# Reading side-chain substitutions in a minibinder against a MarR family regulator

The target is a MarR family transcriptional regulator from Lactobacillaceae, possibly a single domain of the protein.

Target sequence: MLIGRLVKQANNAMNQEMNAFAQQYGLTGTQMSIIDFLTHFPGNSCDQHQIENEFGIKRSTTTVLLQRMAKKNLIERYPSPEDRRQKIVTLTAEGQKLSSDVSAYITQYEEKLKADFSEQDISKIKRFLSTMIKEK

The starting design is a helical minibinder of 72 residues: GLSPEEQKGKEAMLEMIRQARKANAKPLRALANLVYAYPEDDEIKEAYKKRWKIFHKTSEALDEAEAKVKAL

Folding the sequences together gives this model.
Amino acid sequence: MLIGRLVKQANNAMNQEMNAFAQQYGLTGTQMSIIDFLTHFPGNSCDQHQIENEFGIKRSTTTVLLQRMAKKNLIERYPSPEDRRQKIVTLTAEGQKLSSDVSAYITQYEEKLKADFSEQDISKIKRFLSTMIKEK
Amino acid sequence: GLSPEEQKGKEAMLEMIRQARKANAKPLRALANLVYAYPEDDEIKEAYKKRWKIFHKTSEALDEAEAKVKAL
């Protein structure tokens, strides 16, 4: 099987597991991943287009997805202080509380991925995937 | 690690931080609503800009406090 096909199938499998985890909270895997993504920014806040870019999702789809998360009080969208047409996405206190469960799941998943591989093997895998991500 | 009493104390501190986040968000949400309602009002825009800085700095301080509490 070609390496590119394996990468696609691995991504699909990972997304299926994240979706299954997210179902307990009435969310999609992508919505859970956004909660985790926000925790890596100062103040748990980033521009909406950073989410669009990170997840490869169109602006209109991202807006609908975020509006659903806001309805569940997990995030809030604020006008940018520099340009009110731009949106800044921030975790609420409720979203922040949920982020602990998401972090624990992601940590556990990472440990499962590494379980049968040496540190040297993991280093090579990360280098390979990073090369693919950097290419345009 | 933590005794049952220490674990209750840790959880109480995390809850206080959660409540502080809610309190921090309320004035920002109110000003954001005013920005939407009066989009050409420069005084409202300026008040929102000032409140955003306070909100963001307070959120960063609460993130730092939460990380320290979780590490206990």

The site on the target spans strand residues such as Tyr78, Pro79 and Ile88, the loop from Ser80 to Arg84, another loop from Pro42 to Asn44, and a helix bearing Ala93, Glu94 and Lys97. Every structure and outcome here is a prediction, with no measurement behind it. Each step makes a substitution in the template, meaning the best design so far, and is judged against it.

## 1. Y48R

Relative to the template, Y48R is predicted to make a far poorer binder. Tyr48, in the binder's second helix, hydrogen-bonds to the backbone of target Pro79 and rests against Pro79 and Pro81. With arginine, the complex cannot be modelled reliably. A flexible, charged chain probably replaces a flat ring poorly against prolines.

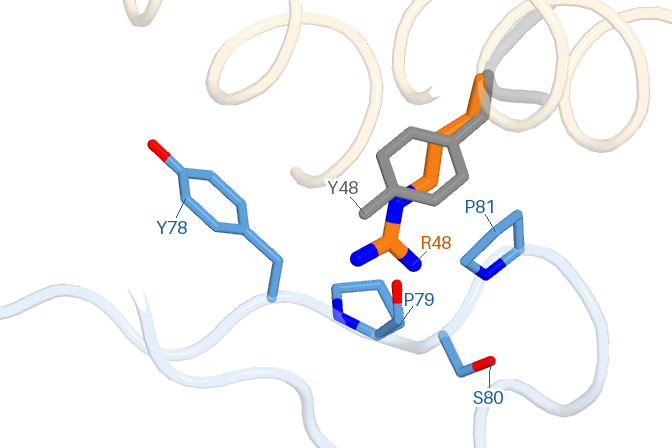
Y48R laid onto the earlier design's pose, with the old side chain gray, the new one orange and target Tyr78, Pro79, Ser80 and Pro81 blue. In every panel, a dashed line is a polar contact in that particular model; some don't hold up in repeat predictions, and the text doesn't count them.

## 2. L28W

L28W brings a large loss of predicted affinity. Leu28, in the binder's first helix, lies against target Tyr78, whereas the variant finds no dependable binding position. The indole may be too bulky for the space.

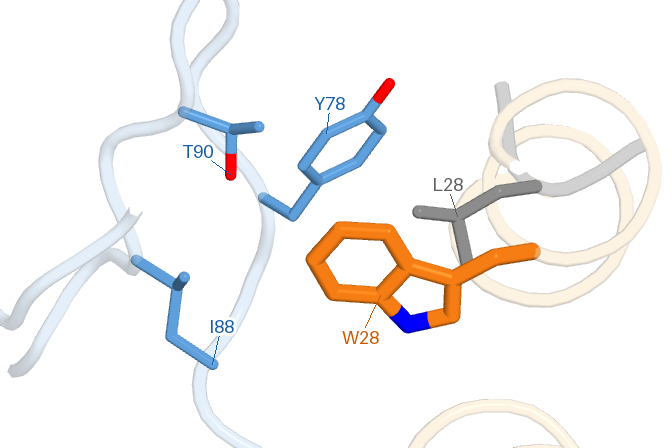
L28W with target Tyr78, Ile88 and Thr90.

## 3. Y36F

Y36F is expected to leave binding about as it is. Binder Tyr36, on the first helix, touches target Pro79, while phenylalanine keeps no lasting contact. Neither that contact nor the hydroxyl seems essential in this template, which stays unchanged.

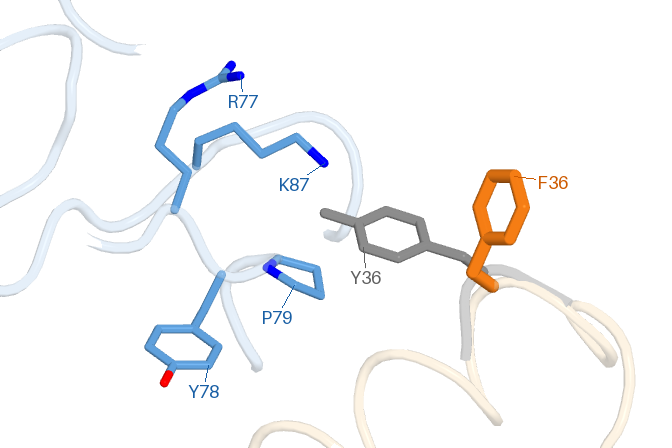
Y36F with target Arg77, Tyr78, Pro79 and Lys87.

## 4. R29T

R29T makes a much poorer binder in the prediction. Arg29, on the binder's first helix, lies along target Glu76 and forms a salt bridge with it. Threonine leaves the docking uncertain. Lost charge, shorter reach or a branched side chain ill suited to helices could each be responsible.

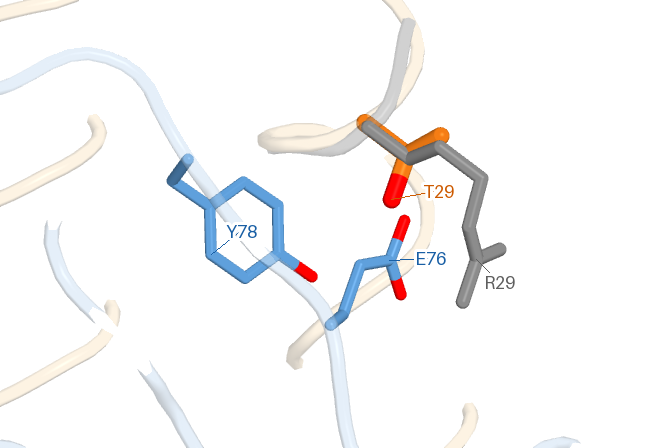
R29T laid onto the earlier design's pose, with target Glu76 and Tyr78.

## 5. K22Q

K22Q gives rough parity in predicted affinity. On the first helix, glutamine keeps the lysine's contact with target Ala93 but gives up its salt bridge to Glu94. Elsewhere, binder His56 gains a hydrogen bond to the backbone of target Pro42, and binder Glu66 to target Gln96. These may offset the loss, or the bridge may matter little. The template keeps Lys22.

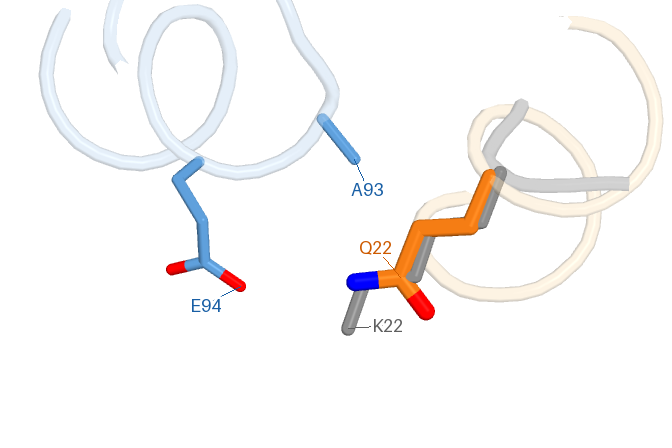
K22Q with target Ala93 and Glu94.

## 6. R29H

R29H is expected to have little effect on binding. Histidine only grazes target Glu76 and Tyr78, and the salt bridge is gone. That bridge therefore looks dispensable, and threonine's trouble in step 4 more likely comes from its shape or low helix propensity. Arg29 stays in the template.

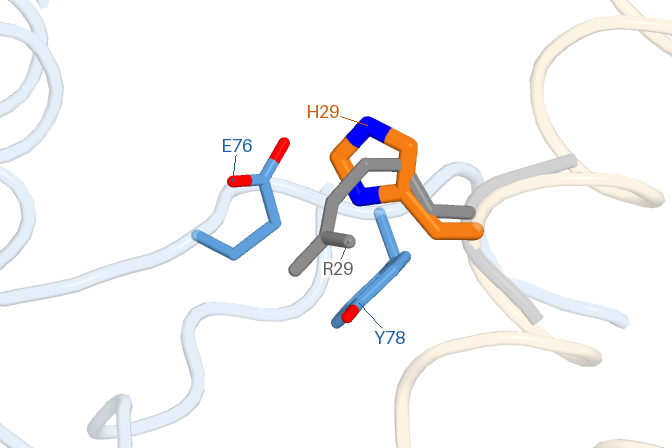
R29H with target Glu76 and Tyr78.

## 7. Y48W

Compared with the template, Y48W is modelled as a poorer binder. Tyrosine's fit against target Pro79 and Pro81 gives way to a complex with no trustworthy arrangement. The penalty is milder than with arginine, suggesting that a ring helps but that tyrosine's size and hydrogen bond also count.

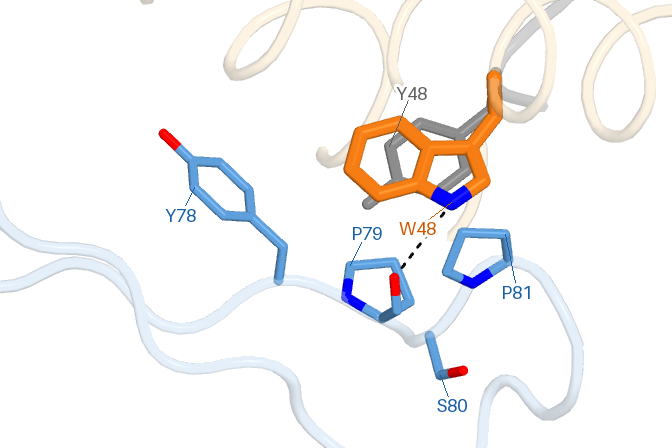
Y48W with target Tyr78, Pro79, Ser80 and Pro81.

## 8. R18L

R18L leaves predicted affinity about level. Arg18, on the binder's first helix, touches target Ala93 and pairs with Glu94, but sits near the like charge of Lys97. Leucine keeps just the Ala93 contact, while binder Glu66 gains a hydrogen bond to target Gln96. Losing both attraction and repulsion may amount to an even trade, and the template is unchanged.

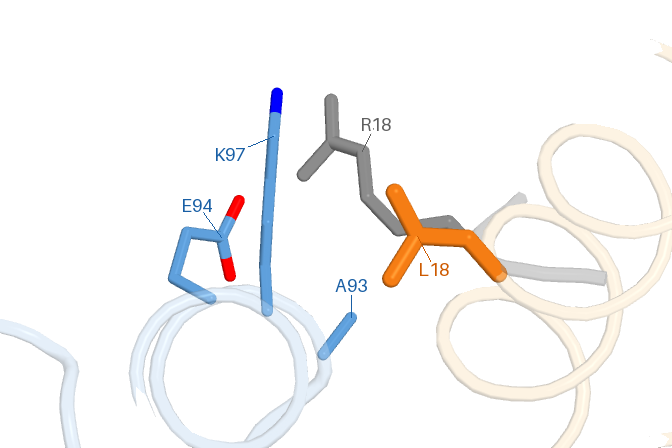
R18L with target Ala93, Glu94 and Lys97.

## 9. R18Q

R18Q is expected to leave binding much the same. Glutamine leans on target Lys97 in place of Ala93 and Glu94, and binder His56 gains a hydrogen bond to the backbone of target Pro42. Removing the charge is apparently not enough to help, so the substitution is not kept.

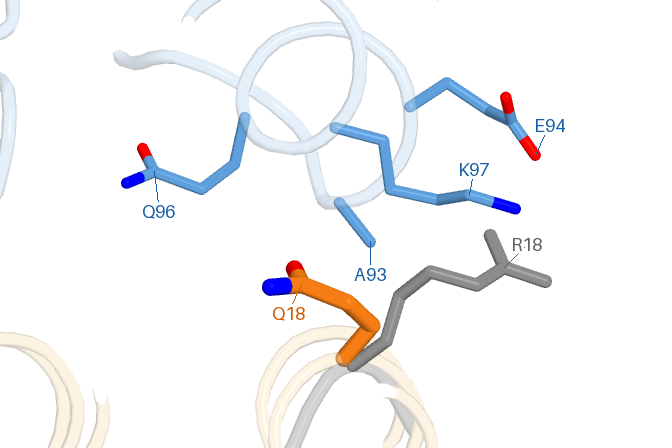
R18Q with target Ala93, Glu94, Gln96 and Lys97.

## 10. D63N

D63N is predicted to make a far better binder, which becomes the template. Aspartate and asparagine at this second-helix position both hydrogen-bond to target Asn44. The new contacts lie nearby: binder His56 bonds to the backbone of target Pro42, and binder Ser59 settles against target Gly43. A neutral amide may be easier than a carboxylate to shield from water against this loop. The His56 bond is unlikely to explain the gain alone, since it also appears in steps 5 and 9.

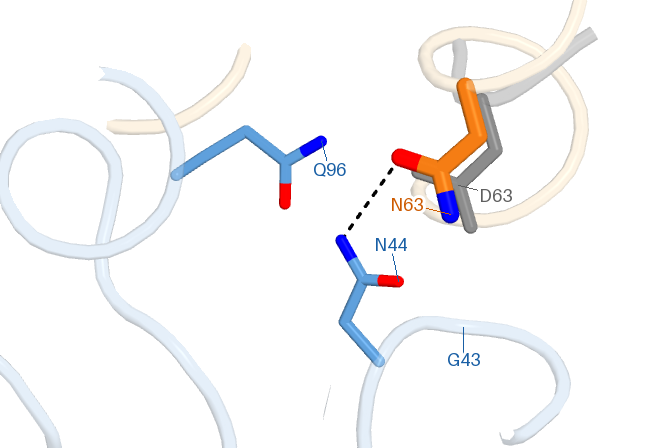
D63N with target Gly43, Asn44 and Gln96.

## 11. R21Y

R21Y yields a predicted affinity on a par with the new template. Tyrosine, like arginine, reaches from the first helix to target Ala93 and Gln96. Binder Glu66 gains packing and a hydrogen bond with target Gln96, while binder Arg18 loses its salt bridge to target Glu94. The changes seem to balance, and the template retains Arg21.

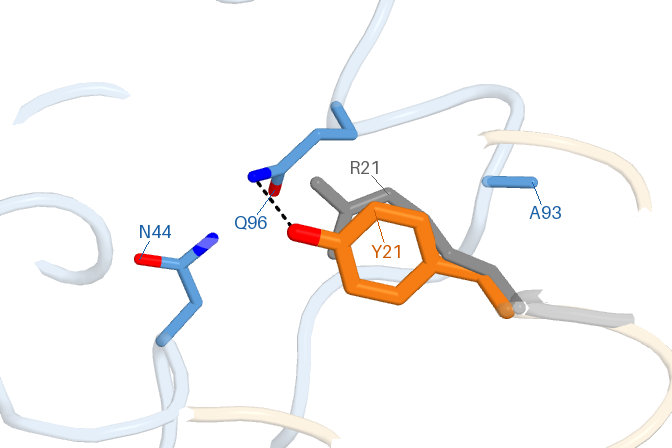
R21Y with target Asn44, Ala93 and Gln96.

## 12. W52Y

W52Y is expected to weaken binding sharply. Trp52, on the binder's second helix, nestles among target Tyr78, Pro81 and Ile88. With tyrosine the binder cannot be placed with any certainty, perhaps because the smaller ring fails to cover this largely nonpolar patch.

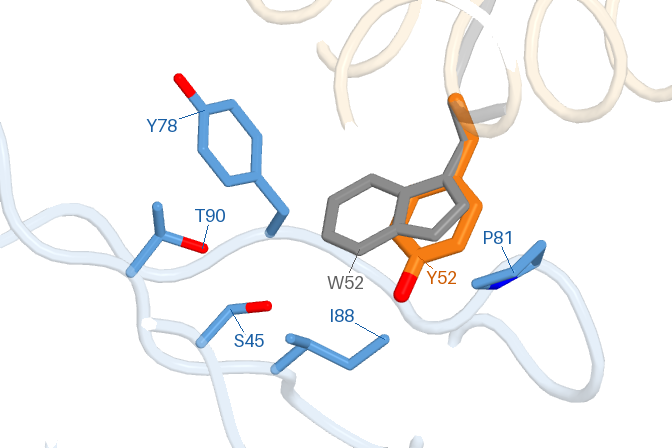
W52Y laid onto the earlier design's pose, with target Ser45, Tyr78, Pro81, Ile88 and Thr90.

## 13. L28Y

L28Y is computed to make a far poorer binder than the template. Leucine's contact with target Tyr78 is replaced by no well-defined interface. Together with L28W, this suggests a space that suits a compact aliphatic group and excludes large rings.

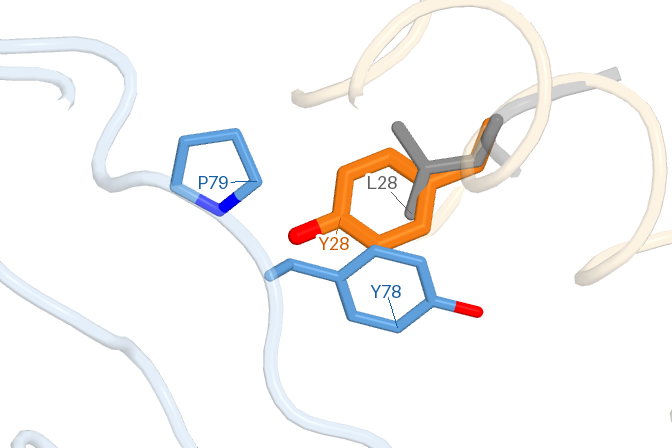
L28Y laid onto the earlier design's pose, with target Tyr78 and Pro79.

## 14. W52L

W52L causes a steep loss of predicted affinity. Where tryptophan spans target Tyr78, Pro81 and Ile88, leucine yields no convincing complex. Since neither a smaller aromatic nor this aliphatic side chain serves, the breadth of the indole is probably what matters.

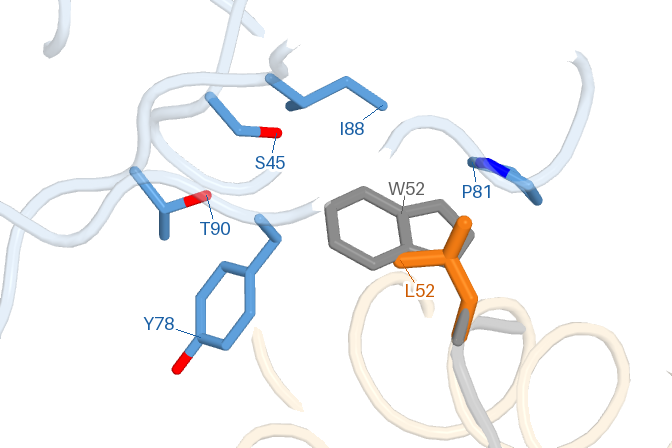
W52L laid onto the earlier design's pose, with target Ser45, Tyr78, Pro81, Ile88 and Thr90.

## 15. R18F

R18F is expected to improve binding, and it joins D63N in the template. Beforehand, binder Arg18 hydrogen-bonds to the backbone of target Ala93, pairs with Glu94 and presses against the like-charged Lys97. Phenylalanine lies across the same residues with no charge conflict. Leucine and glutamine also remove the charge without benefit, although on an earlier template, so the ring's broader packing is the likelier cause.

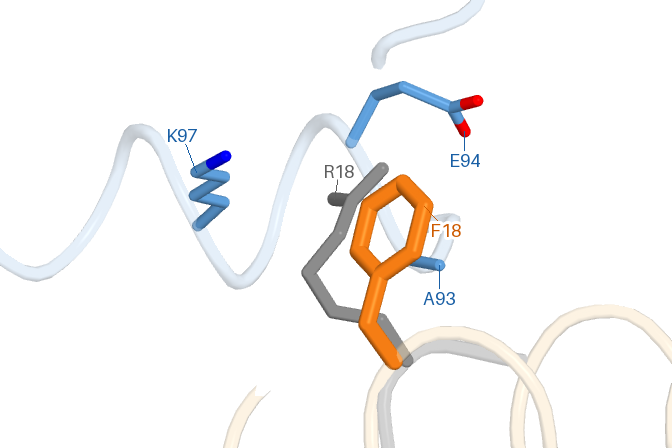
R18F with target Ala93, Glu94 and Lys97.

## 16. K45Y

K45Y makes a better binder in the prediction and is carried forward. Lys45, on the binder's second helix, has no persistent contact with the target. Tyrosine lies against target Arg84 and hydrogen-bonds to the backbone of Ser80, Pro81, Asp83 and Arg84. Its rigid ring plausibly holds the hydroxyl where the loop can surround it.

Neighbouring contacts shift too. Binder Ala32 meets target Tyr78, binder Tyr36 bonds to the backbone of target Arg77, and binder Asp42 forms a salt bridge with target Arg84. Meanwhile, binder Val35 and Tyr48 lose touch with target Arg84 and Pro81, respectively.

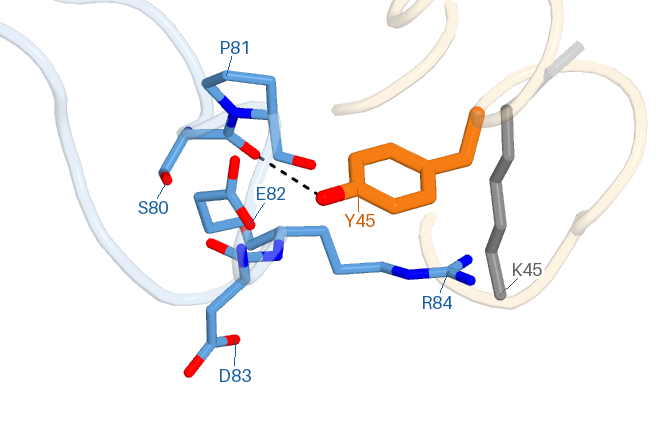
K45Y with target Ser80, Pro81, Glu82, Asp83 and Arg84.

## 17. E60I

E60I gives near parity in predicted affinity. Glutamate and isoleucine at this second-helix position both rest on target Pro42, suggesting that the contact is indifferent to charge. Binder Glu66 gains a hydrogen bond to target Gln96, again without evident benefit. The template keeps Glu60.

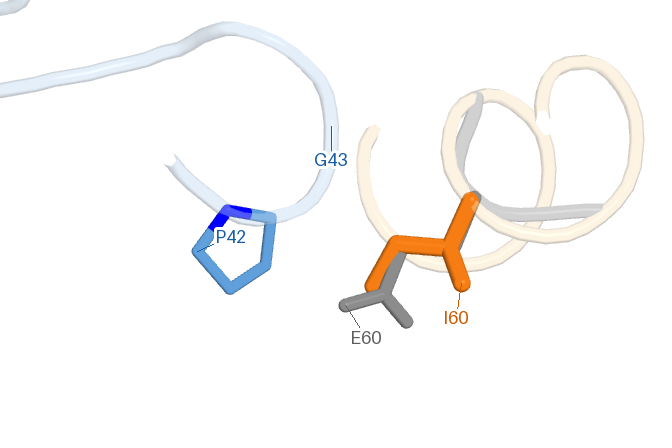
E60I with target Pro42 and Gly43.

## What the target wants from a binder

The best design in the series is D63N/R18F/K45Y. It is predicted to bind far better than the starting design, and its interface is modelled with confidence.

Final sequence: GLSPEEQKGKEAMLEMIFQARKANAKPLRALANLVYAYPEDDEIYEAYKKRWKIFHKTSEALNEAEAKVKAL

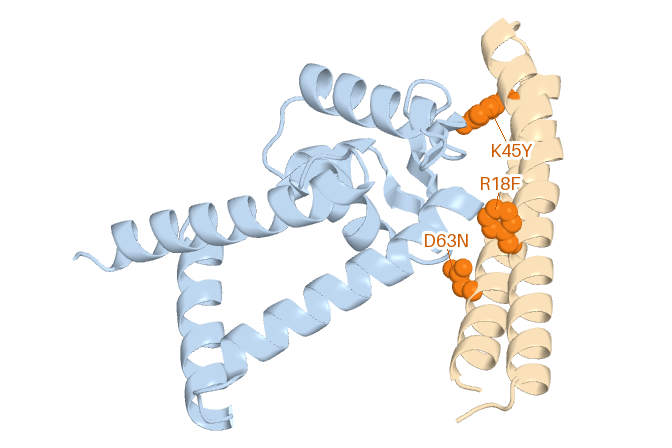
The whole final complex, with the target pale blue, the binder pale orange and the side chains of D63N/R18F/K45Y as orange spheres.

The predictions favor a closely fitted core on the target's strands and adjoining loop. In the binder, that means compact Leu28 against target Tyr78, broad Trp52 across target Tyr78, Pro81 and Ile88, and Tyr48 offering a ring and a hydrogen bond to target Pro79. Around this core, they favor a neutral amide at binder position 63 beside target Asn44, a nonpolar ring at 18 against the target helix, and tyrosine at 45 to engage the backbone of the target's Ser80 to Arg84 loop.

They disfavor large aromatics at binder position 28, smaller side chains at 52, arginine or tryptophan at 48, and threonine at 29. Binder positions 21, 22, 36 and 60 tolerate the substitutions tried, as 29 tolerates histidine. The salt bridges to target Glu76 and Glu94 can be lost at little predicted cost, so shape and well-placed hydrogen bonds appear to deserve priority over charge pairing.